Target: DED domain-containing protein from Bacilli (possibly a single domain of it)

Target sequence: MANLKRNMIELVTDVKEGELVTKKYLTPPFIPLTVVYTAIDLISEIEKENKASEKDLIDKLIDFVAKDLYKEQFSKDELINGLHAPDAIGVLQAQIMFIAQGQQSDETKKFLEKKN

Starting nanobody, numbered sequentially: QVQLVESGGGLVQAGDSLRVSCAGSGFDFSNVALGWFRQAPGKEREFVASINILGKTKYADSVRGRFTISRDNAESMMYLQMNSLKPEDTAVYYCAANRFFLRIGRRPERYNYWGQGTQVTVSS

Predicted starting complex, target first:
Amino acid sequence: MANLKRNMIELVTDVKEGELVTKKYLTPPFIPLTVVYTAIDLISEIEKENKASEKDLIDKLIDFVAKDLYKEQFSKDELINGLHAPDAIGVLQAQIMFIAQGQQSDETKKFLEKKN
Amino acid sequence: QVQLVESGGGLVQAGDSLRVSCAGSGFDFSNVALGWFRQAPGKEREFVASINILGKTKYADSVRGRFTISRDNAESMMYLQMNSLKPEDTAVYYCAANRFFLRIGRRPERYNYWGQGTQVTVSS
């Protein structure tokens, strides 16, 4: 097989002297179809007109990304605290788009091109 | 800073067509779900149409079959094509964006960013 598609997430781990210290994580080298089924269910829930709060939806996005997609390479707390708040919802939803539709972010493509 | 600017409003006669546009700046248009709302004088703002990043759409019953929402993420534009206009369509039309870009919502409180509106007047 050629290289399987992976996605990347970059989390802030520290702020030292006004500069960000970050760590980059890749999705596992193999992602089973069961993860796609979970993502499809979550997309359907986000799309619905219901009374679910934005907090509930954010919590489900966090659970999916940390547990189902990145297989606990980082904890939920590390994800919550590592995302810049104005960007967080977009970053989390983009991870679902990768699984559901195979769309890698431009940042992921650039990162993988530099690797080896 | 995020900005949404509507254009293309005007005065038309019943039965005419009109296209209103929304230009976005200060953010990535592919990171939002988009919607059109309208408000007639003395009435509450009401939902017209929405479109998420997947292209899935929702319409108010009063406009279904007559109005078409679309988006062009490369140009940072959203459109509302309004056909078979009626005097009841007279309102200020607002574009709005929601950072939950997968959501297809009719609730105005779910939208984070709003334009200033463009007037559409349909005479009989």

All structures and binding outcomes here were computed from modelled complexes, not measured.

## Trial 1

G55V/G105A/R106V edited the binder's CDR2 and CDR3. G55 had no consistent contact, G105 grazed target E49, and R106 held E49 through packing, a salt bridge and a backbone hydrogen bond. The variant's predicted grip was about as tight as before, so the start remained the working design. V106 kept only the backbone bond, and binder R103 gained a hydrogen bond to target A52's backbone. The E49 salt bridge seemed dispensable.

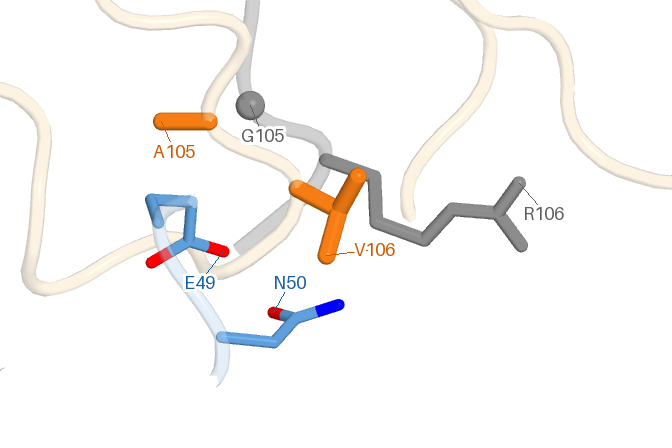
R106V and G105A near target E49 and N50, with old side chains gray, new ones orange and target residues blue. The close-ups each come from a single predicted structure, whose polar contacts are dashed; the text counts only contacts that most of the models share.

## Trial 2

R99L/F100R/R106T altered CDR3, where R99 lay against target I89 and made a backbone hydrogen bond to Q93, F100 rested on target E54, L57, I58 and I89, and R106 paired with target E49. The change hurt predicted binding and was dropped. No reliable pose emerged. Putting a charge into F100's largely hydrophobic site may have been costly.

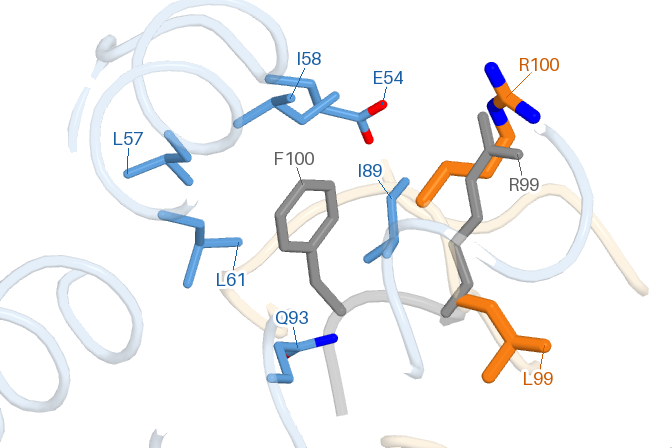
F100R and R99L, laid onto the earlier pose, with target E54, L57, I58 and I89.

## Trial 3

K56Y/R103P/R106T replaced the salt-bridge partners of target E47 (K56) and E49 (R106), plus R103, which skimmed the target from I46 to L57. Provided these edits were present, the hold was expected to loosen, so they were discarded. The binder's placement was uncertain. Removing three positive charges facing an acidic surface was a plausible cause, as was proline's backbone constraint.

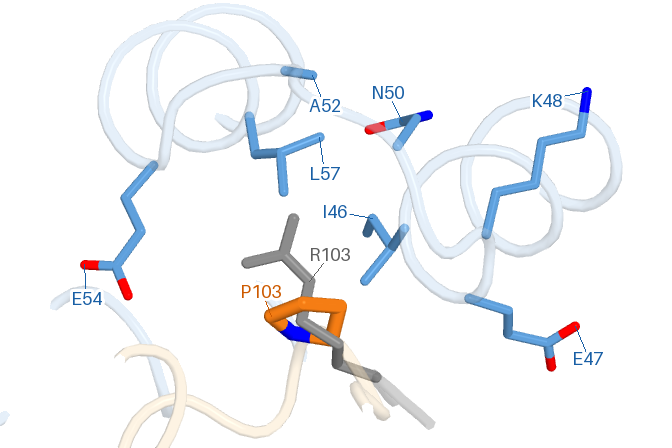
R103P, laid onto the earlier pose, with target I46, E47, E54 and L57.

## Trial 4

R99S/R110T shortened two CDR3 arginines. R99 contacted target I89 and Q93, while R110 hydrogen-bonded to the backbone of target N50 and A52. With these edits, the modelled hold loosened, and neither was kept. No dependable complex formed; the short side chains probably lacked arginine's reach.

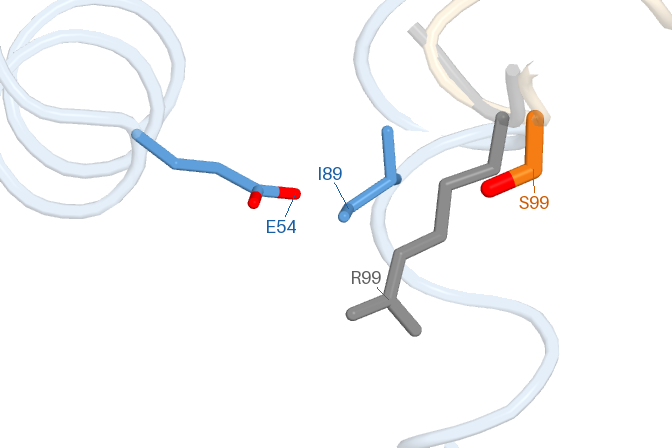
R99S with target E54 and I89.

## Trial 5

D28T/F101M/L102W edited CDR1 and CDR3. D28 had no regular contact, F101 lay against target G90, Q93 and M97, and L102 against target I46 and Q93; both made backbone hydrogen bonds to Q93. With these edits in place, predicted binding was stronger, and the variant became the working design.

M101 kept the Q93 bond and the packing with Q93 and M97. W102 lost its bond but spread across target I43, I46, Q93, I96 and M97, while binder L54 slipped off M97. The large indole covering a hydrophobic helical surface likely helped, although it was not tested alone.

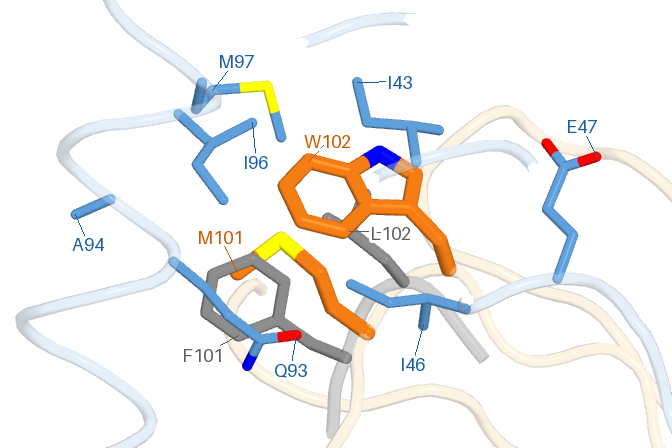
L102W and F101M with target I43, I46, Q93, I96 and M97.

## Trial 6

I53L/F100Y/R103L changed I53, now without a lasting contact, F100, seated by target L57, I58 and I89, and R103, which brushed target residues including E47 and E54. Carrying these edits, the modelled complex appeared far less stable than the working design and was set aside. Its pose was unresolved. A hydroxyl in a greasy site and a lost charge near glutamates were both possible causes.

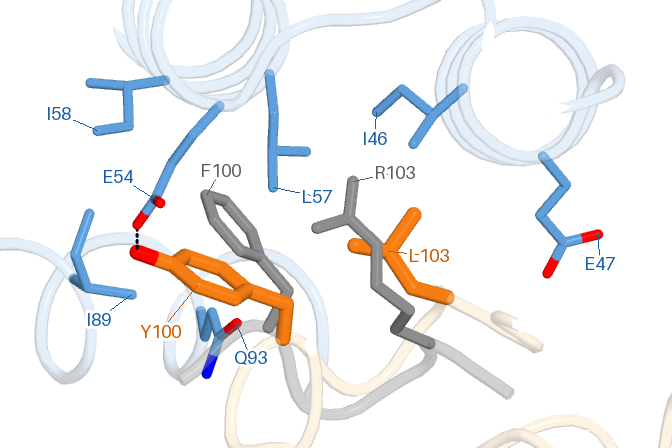
F100Y and R103L with target E47, E54, L57, I58 and I89.

## Trial 7

F100S/R103S put serines at F100's hydrophobic site and at R103, beside target E47 and E54. The variant's predicted grip was far looser, and it was abandoned. No credible pose was found, perhaps because serine supplied neither nonpolar bulk nor charge.

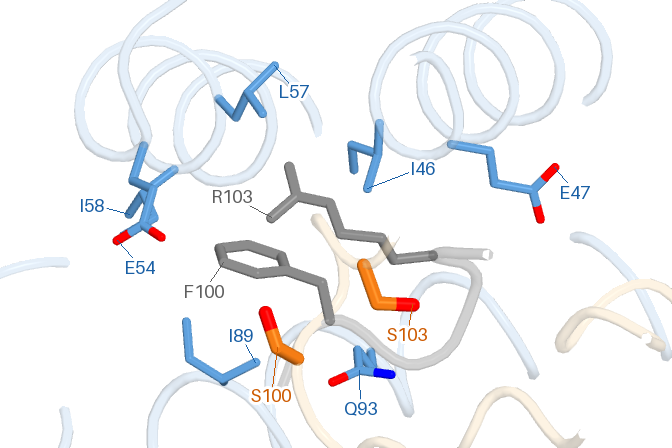
F100S and R103S with target E47, E54, L57, I58 and I89.

## Trial 8

R106K/R110K exchanged R106, salt-bridged to target E49, and R110, now only lightly touching target E49, N50, K51 and E54. The change was neutral for predicted binding and was not adopted. K106 made just a backbone hydrogen bond to E49, K110 grazed E49, and binder R103 gained a hydrogen bond to target I46's backbone. Retaining positive charge may have sufficed here.

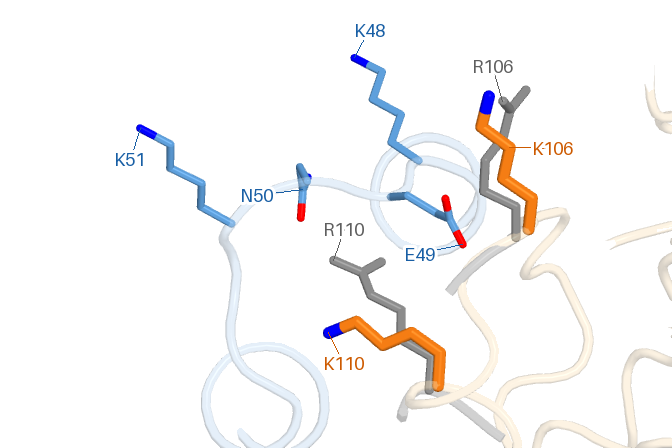
R110K and R106K with target E49, N50 and K51.

## Trial 9

K56R/N98D/I104L involved K56, packed and salt-bridged against target E47, N98, with no persistent contact, and I104, which grazed target E47 and E49. Provided these edits were present, the hold was expected to tighten, and this became the working design. R56 preserved lysine's contacts, L104 settled against E47, and D98 stayed out of contact. A snugger fit around E47 may have explained the gain, though no edit was isolated.

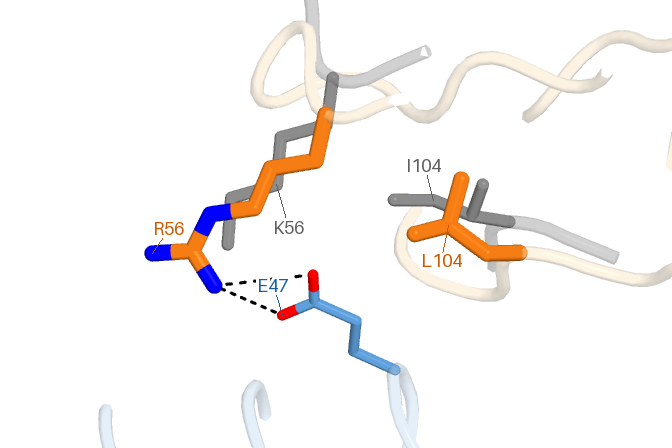
K56R and I104L with target E47.

## Trial 10

L54H/F100I/R110Y replaced L54, in faint contact with target I43 and Q101, F100, resting by target L57, I58 and I89, and R110, hydrogen-bonded to target N50's backbone. With these edits, the computed hold loosened, so the working design stood.

The pose shifted. H54 hydrogen-bonded to target Q101, but I100 and Y110 made only glancing contacts. Binder R56 lost its packing with target E47, and binder R99 let go of target E54 and I89. One new bond apparently could not offset these losses.

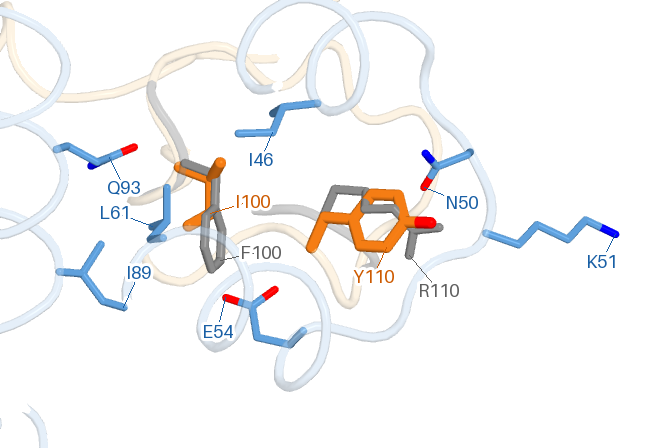
F100I and R110Y with target I46, N50, E54 and I89.

## Trial 11

F100M/G105A edited F100, still against target E54, L57, I58 and I89, and G105, which had no stable contact. With both in place, predicted binding was stronger, and the variant took over as the working design.

M100 reached target I46 and L61 instead, while A105 remained out of contact. Binder R110 gained a hydrogen bond to target A52's backbone and a salt bridge to target E54, as binder R99 lost its own bridge to E54. Flexible, unbranched methionine may have fitted between the helices better, though alanine could also have steadied the loop.

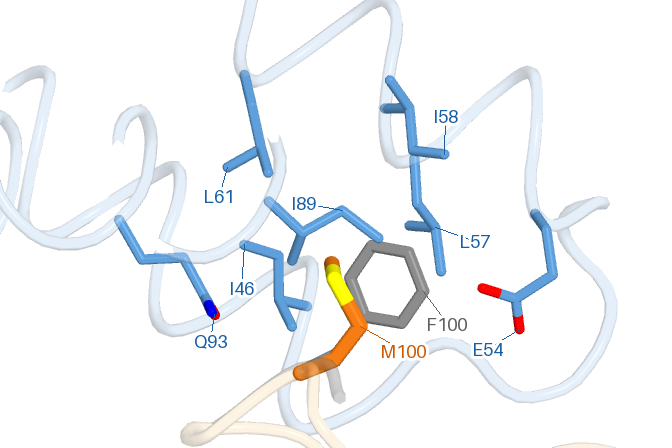
F100M with target I46, L57, L61 and I89.

## Trial 12

R103Y/L104E/R106K changed R103, now salt-bridged to target E54, L104, which lay against target E47 with a backbone-to-backbone hydrogen bond, and R106, now out of contact. Carrying these edits, the modelled complex appeared far less stable and was rejected. No trustworthy pose resulted. Losing the bridge and placing a glutamate beside E47 probably both worked against it.

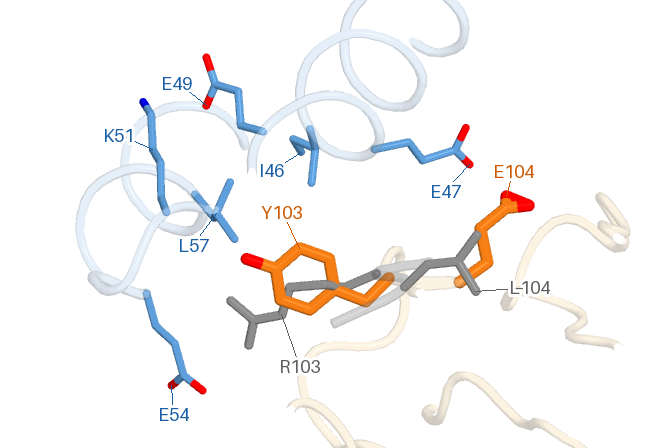
R103Y and L104E with target I46, E47, E49 and E54.

## Trial 13

R103F/L104F put aromatic rings where the binder met target E54 and E47. The variant's predicted grip was far looser, and it was not kept. The model could not place it reliably. Phenylalanine could not replace the salt bridge and may have crowded E47.

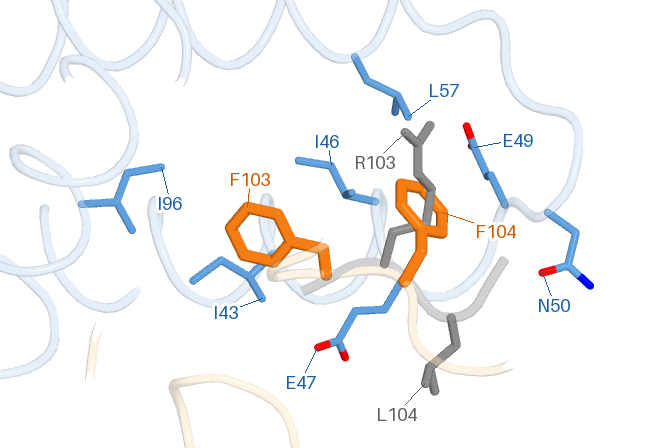
R103F and L104F with target I46, E47, E49 and L57.

## Trial 14

R103I/R110E removed both arginines paired with target E54; R110 also bonded to the backbone of target N50 and A52. The change badly hurt predicted binding and was dropped. I103 leaned on target I46, E110 lost contact, and binder L104 lost its backbone bond to target E47. Binder N52 and R99 picked up target E47 and E54, respectively, but this apparently could not compensate for reversing the charge near E54.

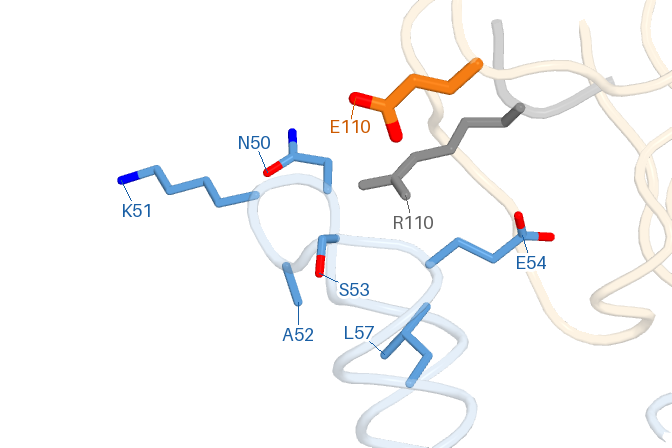
R110E with target N50, A52 and E54.

## Trial 15

M100Y/L104R/A105Q replaced M100, against target I46 and L61, L104, against target E47, and the noncontacting A105. Provided these edits were present, the hold was expected to loosen, so they were discarded.

Y100 lay against target E54, L57 and I89 and hydrogen-bonded to E54, while R104 and Q105 merely brushed target E47 and E49. Binder R103 and R110 lost their E54 bridges, although binder R99 gained one and binder N52 bonded to target E47. Tyrosine may have disrupted the arrangement around E54.

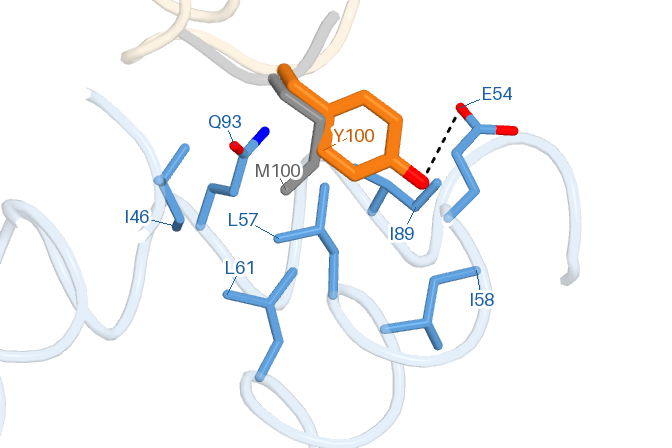
M100Y with target I46, E54, L57, L61 and I89.

## Trial 16

M101Y/R110Y changed M101, against target Q93 and M97, and R110, which held target N50, A52 and E54. With these edits, the modelled hold loosened greatly, and neither was retained. Y101 kept methionine's contacts and added hydrogen bonds to the backbone of target Q93 and A94, while Y110 only rested on target E49. Losing R110's polar contacts seemed the likelier cause.

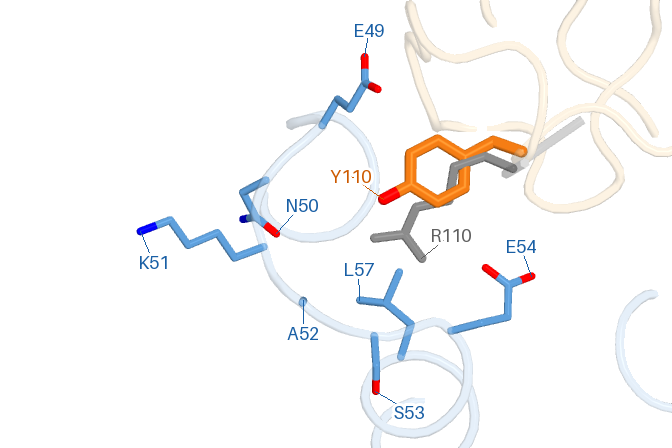
R110Y with target E49, N50, A52 and E54.

## Trial 17

A105R/R110L added an arginine at a noncontacting position and removed the one holding target N50, A52 and E54. With both in place, predicted binding was far weaker, so the working design stayed. R105 only grazed E54, L110 lost contact, and binder L104 detached from target E47, although binder K58 gained a salt bridge to target E49. The charge's position apparently mattered.

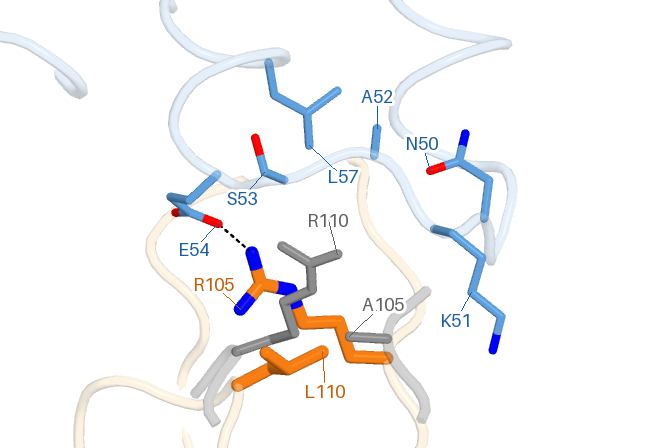
R110L and A105R with target N50, A52 and E54.

## Trial 18

N52Q/R56W/R106Q edited N52, lightly touching target E47, R56, salt-bridged to it, and the noncontacting R106. Carrying these edits, the modelled complex appeared far less stable and was set aside. Its pose was uncertain. As with tyrosine earlier, an aromatic at binder position 56 could not offer E47 a countercharge.

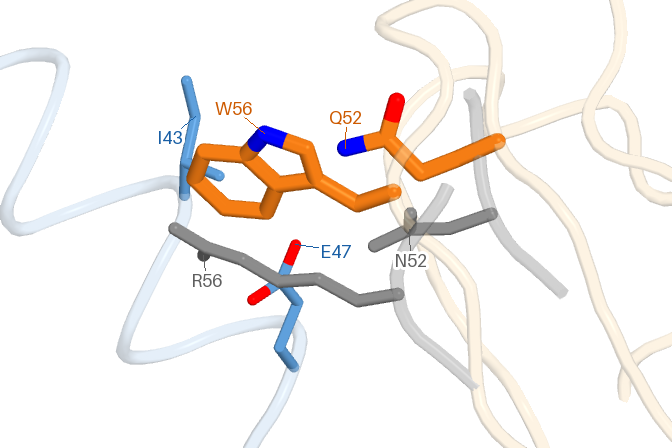
R56W and N52Q with target I43 and E47.

## Trial 19

L54F/R103K/R110N replaced L54, which grazed target I43, and both arginines bridging target E54. The variant's predicted grip was looser, and it was not adopted. F54 nestled against target I43 and M97, but K103 made no bridge and N110 lost contact. Target L61 passed from binder M100 to W102, and binder L104 lost its backbone bond to target E47. The added packing apparently could not make up for releasing E54.

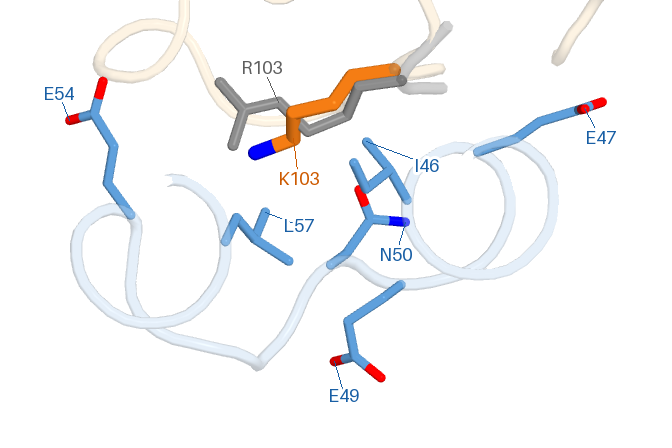
R103K with target I46, E47, E49 and E54.

## What the predictions favored

The best design came from trial 11 and carried D28T/K56R/N98D/F100M/F101M/L102W/I104L/G105A. It was predicted to bind far better than the start, with moderate confidence in its interface.

Final sequence: QVQLVESGGGLVQAGDSLRVSCAGSGFTFSNVALGWFRQAPGKEREFVASINILGRTKYADSVRGRFTISRDNAESMMYLQMNSLKPEDTAVYYCAADRMMWRLARRPERYNYWGQGTQVTVSS

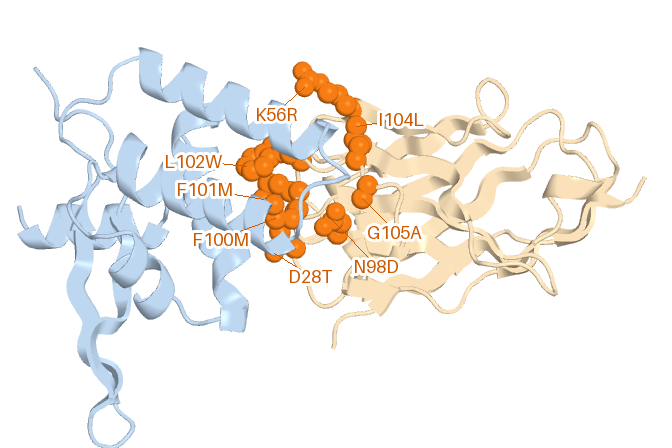
The final complex, with the target pale blue, the binder pale orange and side chains that differ from the start as orange spheres.

Edits always came in groups, so individual preferences remained inferences. On the target's hydrophobic helical surface, the predictions favored flexible nonpolar M100 against I46 and L61, M101 against Q93 and M97, and broad aromatic W102 across I43, I46, Q93, I96 and M97. The backbones of binder R99 and M101 hydrogen-bonded to target Q93.

At the acidic edge, they favored binder R56 and L104 against target E47, and binder R103 and R110 against target E54, with R110 also bonding to the backbone of target N50 and A52. Binder R106's salt bridge to target E49 appeared optional.

The predictions disfavored variants with charged, polar or branched replacements at binder position 100, aromatics at 56, or charged or aromatic residues at 104. Every variant that replaced R103, or removed the positive charge at 110, was predicted to bind more weakly.